# A nanobody against the mercuric resistance operon regulatory protein

The nanobody covers a mostly helical surface of the mercuric resistance operon regulatory protein, where tyrosines and leucines lie among charged and polar side chains. All structures here are computed, as is every verdict on whether binding rises, falls or holds.

Target: MKFRIGELADKCGVNKETIRYYERLGLIPEPERTEKGYRMYSQQTVDRLHFIKRMQELGFTLNEIDKLLGVVDRDEAKCRDMYDFTILKIEDIQRKIEDLKRIERMLMDLKERCPENKDIYECPIIETLMKK

Starting nanobody: EVKLVESGGGLVQPGGSLRLSCAASGSIYRIILMGWYRQTPGKQRDLVADIDIDLNTYYGDSVKGRFTISRDNTKNTVYLQMNSLKPEDTAVYYCYGLDSLTNGYWGQGTQVTVSS

Predicted starting complex, target first:
């Protein structure tokens, strides 16, 4: 099944401009064209865009996604080819989880200490968030 | 939340120059691509030029060599220097931005008119 760029954008929840940018970067393959020159995209490209979007939502950079797709695109790709990338990303994710847990604990503590009748200028939540 | 504010449009004679600017504000995420599209009545928005956070540029064929796009990453601001303007460049110019989560944002547009 083939899609025009507008249909692809709608199916993937991105703008057409995003699709053209990713194509220029090589993150998605150049599409086939109709006799009139219109781009026609495959279901494989739909799946690839969904993958890219989800990886970005998880905090991967486009450079990291490009490397990952480069491994996945190889016919003879093996899990070991991903090993070093995976280890480094796991460490990065673990650091982010620790940071988020620290932030969560801080907000929970502030929530427990919030005086209901105090002026906004005396609110420890505001004071803490406004400081570094 | 994210707001794109264009400036610099106006009326200019053929052969003249204009400089457009667009500043992005209110984004929690990095703005990885910024650029300009233009639209004449009854037509789709056409890519004029864009520039990503690594300063890689792309130009539409009709403006290559006449327009220069640049970007200040510290201000999240993109600039379009338009030289050797032609009546065919008359259009509403829209700023466009793409953040790192694939969200796209459009400015309100600024009119550029090239006329004698």
């Amino acid at each position: 099944m083939k899609f025009r760029i507008g249909e692809l954008a709608d199916k993937c929840g991105v703008n057409k401009e995003t699709i053209r940018y990713y194509e220029r970067l090589g993150l998605i393959p150049e599409p086939e064209r109709t006799e009139k020159g219109y781009r026609m995209y495959s279901q494989q490209t739909v799946d690839r865009l969904h993958f890219i979007k989800r990886m970005q939502e998880l905090g991967f950079t486009l450079n990291e996604i490009d490397k990952l797709l480069g491994v996945v695109d190889r016919d003879e790709a093996k899990c070991r080819d991903m090993y070093d990338f995976t280890i480094l990303k796991i460490e990065d994710i673990q650091r982010k989880i620790e940071d988020l847990k620290r932030i969560e604990r801080m907000l929970m503590d502030l929530k427990e200490r919030c005086p209901e009748n105090k002026d906004i200028y005396e609110c420890p939540i505001i004071e803490t968030l406004m400081k570094k | 939340e994210v707001k794109l504010v264009e400036s610099g449009g106006g009326l200019v004679q053929p052969g003249g120059s204009l400089r457009l600017s667009c500043a992005a504000s209110g984004s929690i995420y990095r703005i990885i691509l910024m650029g300009w599209y233009r639209q004449t009545p009854g037509k789709q928005r056409d890519l004029v030029a864009d520039i990503d956070i690594d300063l890689n540029t792309y130009y539409g064929d009709s403006v290559k060599g006449r327009f220069t796009i640049s970007r200040d990453n510290t201000k999240n601001t993109v600039y379009l220097q338009m030289n050797s303007l032609k009546p065919e460049d008359t259009a509403v110019y829209y700023c466009y931005g793409l953040d790192s989560l694939t969200n796209g944002y459009w400015g309100q547009g600024t009119q550029v008119t090239v006329s004698s």

Numbering runs sequentially along each chain, with no antibody scheme. Each mutant is built from and compared with the reference, the best design so far.

## The CDR1 loop

Problem: What does L to Y at binder position 33, in CDR1, do?

Solution: It is predicted to strengthen binding and is kept. Both residues lie against target Y21, but tyrosine probably offers a broader, aromatic face. Binder L98 gains contact with target Y22, while binder D52 loses its hydrogen bond and packing with Y21.

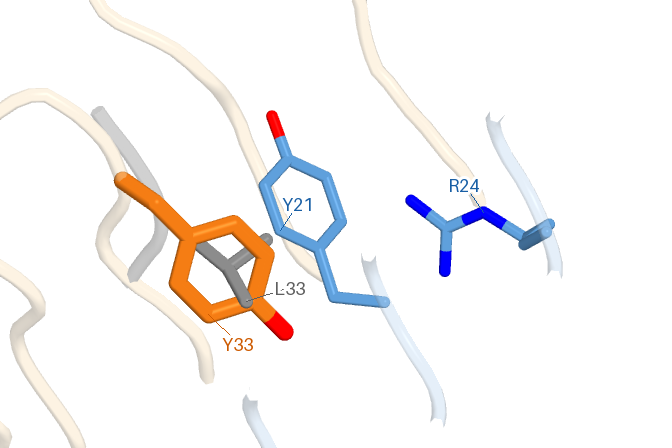
L to Y at position 33 beside target Y21 and R24, with old side chains gray, new ones orange and target residues blue. Here and below, any dashes link polar atoms that lie close in one sampled model; a bond that most other predictions lack is treated as absent in the text.

Problem: What about Y to W at position 29 and I to V at 32, in CDR1, with L to T at 101, in CDR3?

Solution: The mutant badly underperforms in silico, with no reliable placement on the target. Binder Y29 has no stable contact, but I32 rests on target L62 and L101 on target E57. Shortening both may remove useful packing, though no substitution can be blamed individually.

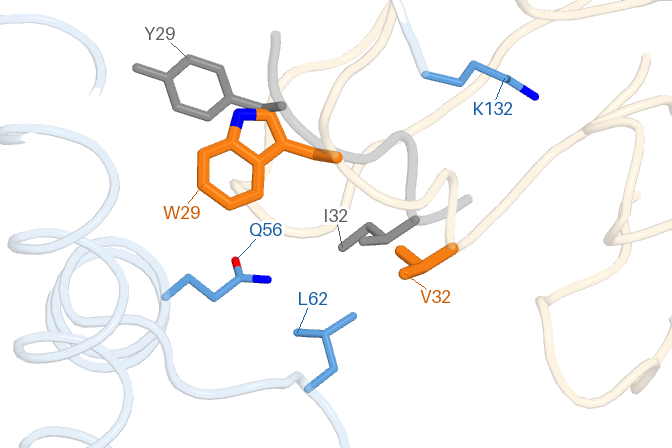
I to V at 32 and Y to W at 29, with target Q56, L62 and K132.

Problem: How does Y to H at position 33 fare?

Solution: It is predicted to weaken binding sharply, and the binding mode becomes uncertain. Histidine's smaller, more polar ring may cover target Y21 poorly.

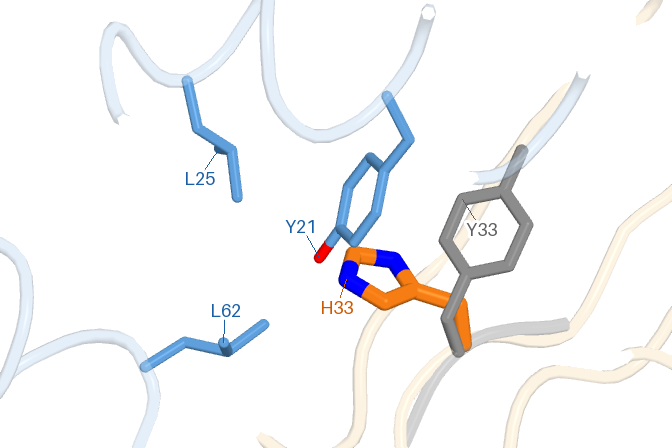
Y to H at 33, overlaid on the reference pose, with target Y21, L25 and L62.

## Contacts with target R24, L62 and T18

Problem: What follows from D to W at position 50, in CDR2?

Solution: The substitution is predicted to be highly damaging. Aspartate forms a salt bridge with target R24, which bulky, neutral tryptophan cannot do, and no convincing complex emerges.

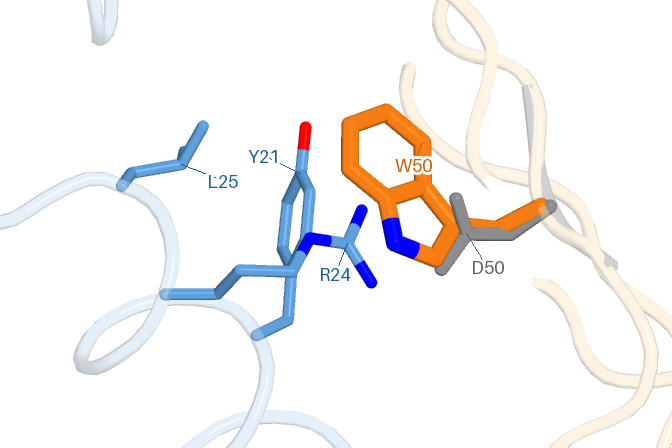
D to W at 50, overlaid on the reference pose, with target Y21, R24 and L25.

Problem: And I to H at position 32?

Solution: Predicted binding falls steeply, with no dependable pose. Isoleucine makes a hydrophobic contact with target L62, likely a poor partner for a polar ring.

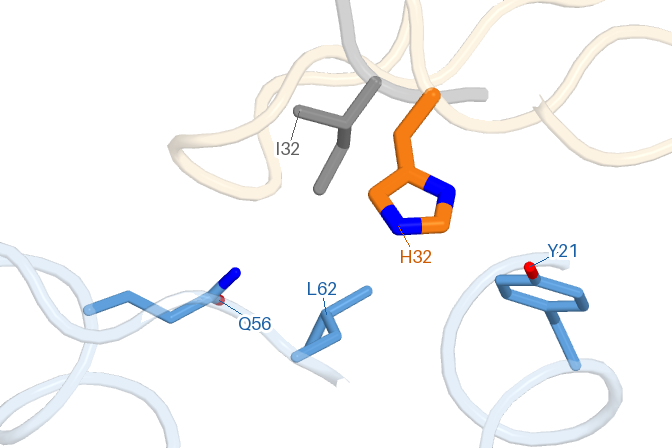
I to H at 32, with target Y21, Q56 and L62.

Problem: What is the effect of Y to H at position 96, in CDR3?

Solution: This mutant greatly underperforms in silico. Tyrosine lies against target N15 and E17 and hydrogen-bonds to T18. Histidine may not fill that space, although the modelled complex is too uncertain to show it.

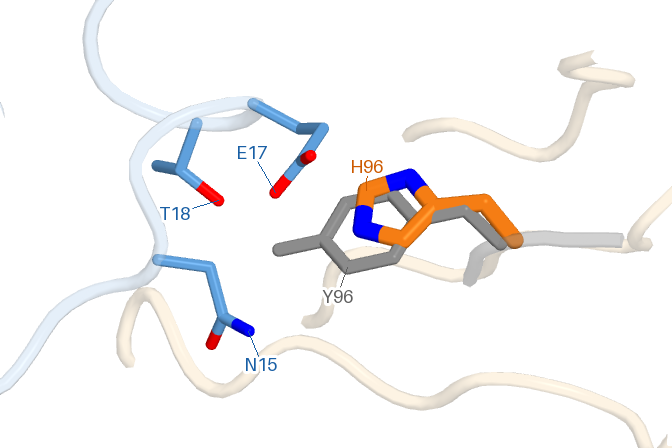
Y to H at 96, overlaid on the reference pose, with target N15, E17 and T18.

## Facing target Y21 and R24

Problem: How does Y to I at position 33 compare?

Solution: It is predicted to be very damaging, leaving no trustworthy pose. Isoleucine is hydrophobic but branched, suggesting that packing against target Y21 also depends on shape.

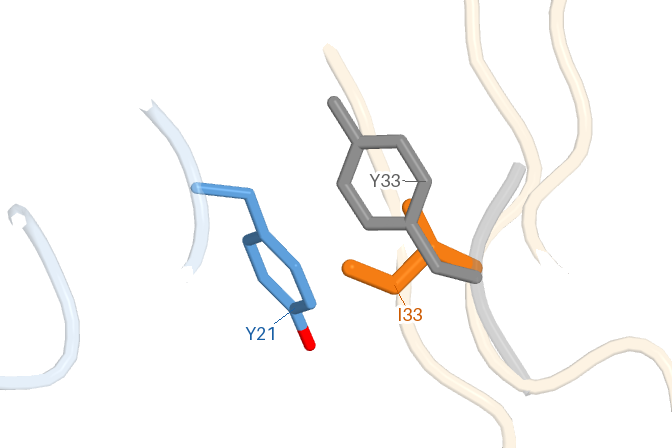
Y to I at 33, overlaid on the reference pose, with target Y21.

Problem: What about Y to N at that position?

Solution: Binding is predicted to weaken greatly, and the nanobody's placement is unresolved. A short, polar amide presumably cannot replace the ring against target Y21.

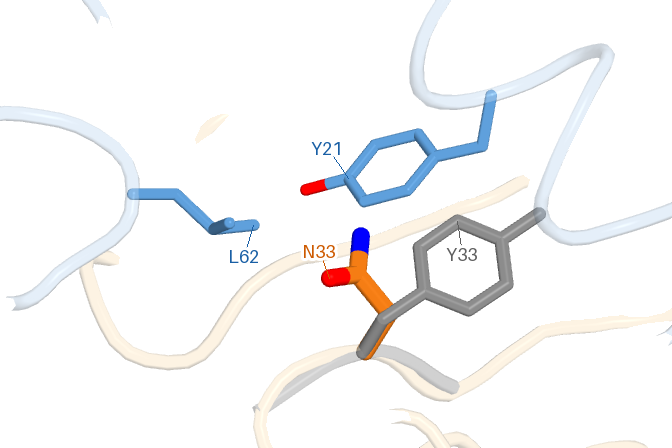
Y to N at 33, overlaid on the reference pose, with target Y21 and L62.

Problem: What does D to G at position 50 do?

Solution: It underperforms in silico by a wide margin and yields no credible pose. Glycine removes the charge without adding bulk, so the lost salt bridge to target R24 is a plausible cause for both mutants here.

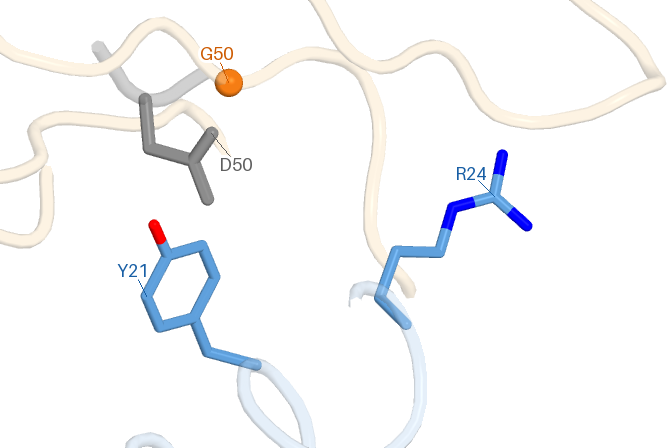
D to G at 50, with target Y21 and R24.

## Across CDR2 and CDR3

Problem: What comes of T to I at position 57, in CDR2?

Solution: It is predicted to be advantageous and joins the reference. Neither residue steadily touches the target. Binder D52 regains its hydrogen bond and packing with target Y21, while binder L101 loses contact with target E57. The contacts leave the cause unclear, though a shift in CDR2 is possible.

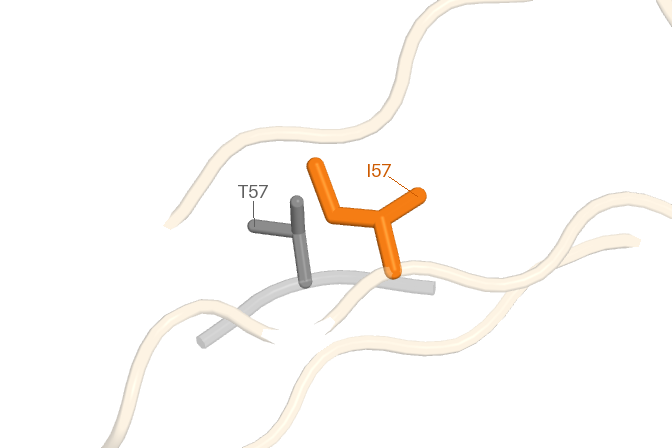
T to I at 57, with no target residue near enough to draw.

Problem: With position 57 as isoleucine, how does Y to H at position 96 fare?

Solution: Again it is predicted to weaken binding severely, without a reliable pose. The altered CDR2 apparently cannot make up for tyrosine's contacts with target N15, E17 and T18.

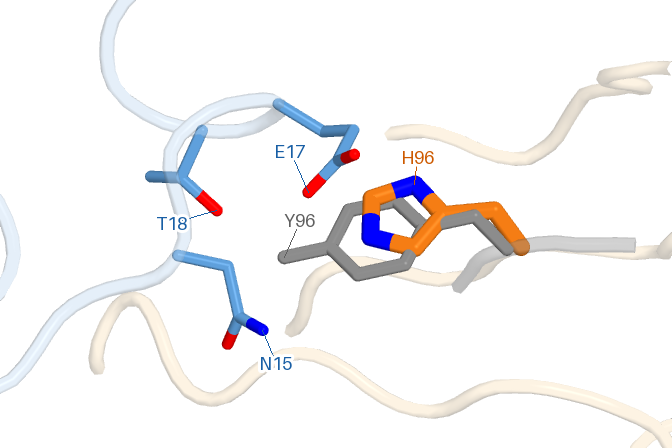
Y to H at 96, overlaid on the reference pose, with target N15, E17 and T18.

Problem: What happens with R to P at position 30 (CDR1), N to R at 56 (CDR2) and T to S at 102 (CDR3)?

Solution: The mutant outperforms the reference in silico, and all three are kept. Position 30 makes no lasting contact either way, while binder R56 newly grazes target Y21, L25 and N63. Binder T102 rests against target Y22 and K53; serine keeps the K53 contact and hydrogen-bonds to Y22 and Q56, with a backbone bond to Q56 too. Binder L101 also gains packing on Q56. The smaller serine may allow a closer polar fit, but its contribution is not isolated.

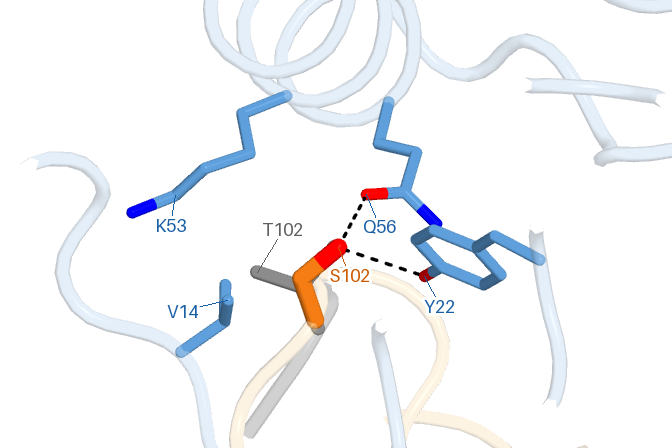
T to S at 102, with target V14, Y22, K53 and Q56.

## Along the target from N15 to Y21

Problem: What does Y to H at position 33 do in this background?

Solution: It is predicted to be strongly damaging. Histidine still lies against target Y21, while binder Y96 loses a hydrogen bond it now makes to target N15. These contacts hardly explain so large a drop; poorer coverage of Y21 may contribute.

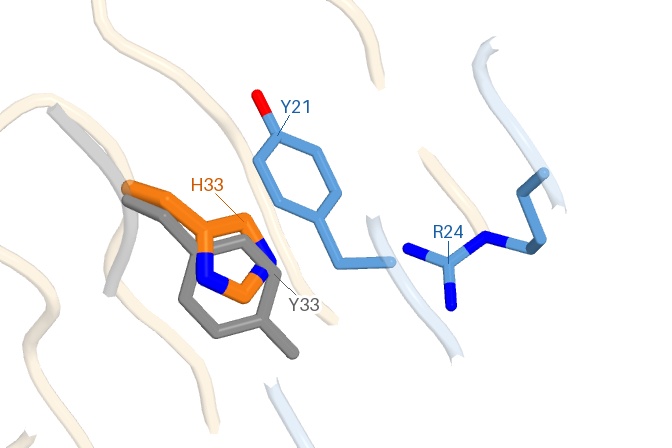
Y to H at 33, with target Y21 and R24.

Problem: How about Y to F at position 96?

Solution: It is predicted to be tolerated, with about the same result, so the reference keeps tyrosine. Phenylalanine loses the hydrogen bonds to target N15 and T18 but still packs against N15 and E17. Set beside histidine, this suggests that the six-membered ring matters more than the hydroxyl.

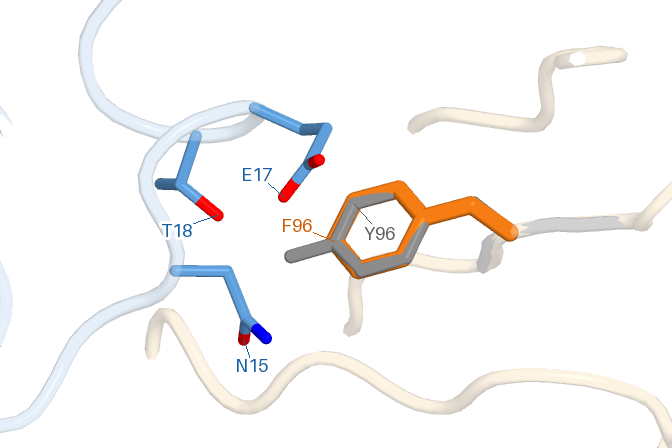
Y to F at 96, with target N15, E17 and T18.

Problem: What results from I to K at position 32, Y to D at 96 and G to L at 104, in CDR3?

Solution: Together they are predicted to weaken binding drastically, and no clear pose remains. Lysine brings charge to the contact with target L62, aspartate replaces a ring near acidic target E17, and leucine adds bulk where glycine skims target N15. Any could be responsible.

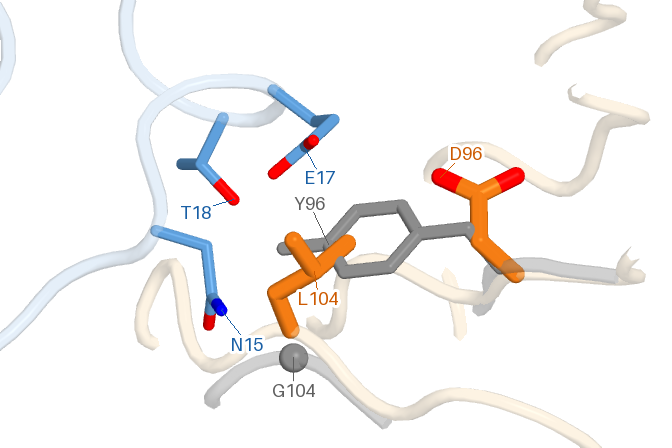
Y to D at 96 and G to L at 104, overlaid on the reference pose, with target N15, E17 and T18.

## The whole interface

The best design carries P30, Y33, R56, I57 and S102. It far outperforms the start in silico, with a confidently modelled interface.

Final nanobody: EVKLVESGGGLVQPGGSLRLSCAASGSIYPIIYMGWYRQTPGKQRDLVADIDIDLRIYYGDSVKGRFTISRDNTKNTVYLQMNSLKPEDTAVYYCYGLDSLSNGYWGQGTQVTVSS

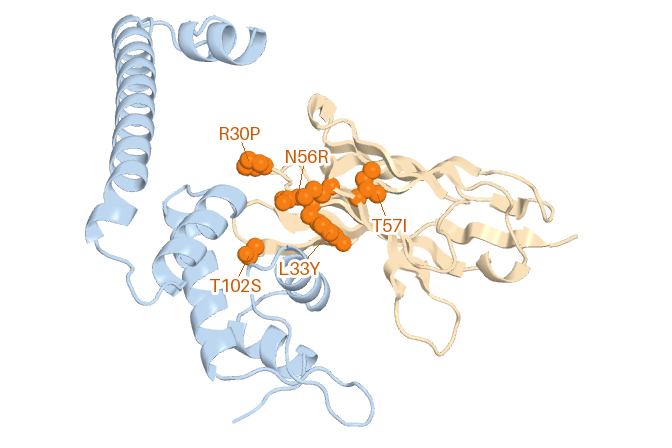
The final complex, with the target pale blue, the binder pale orange and side chains that differ from the start as orange spheres.

The predictions favor tyrosine at binder position 33 against target Y21, aspartate at 50 opposite target R24, and tyrosine or phenylalanine at 96 against target N15 and E17. They also favor hydrophobic isoleucine at 32 beside target L62, and isoleucine over threonine at 57, away from the contact surface. Serine at 102 appears to suit target Y22 and Q56, though it is supported only together with P30 and R56. They disfavor histidine at 32, 33 or 96, isoleucine or asparagine at 33, and giving up the negative charge at 50.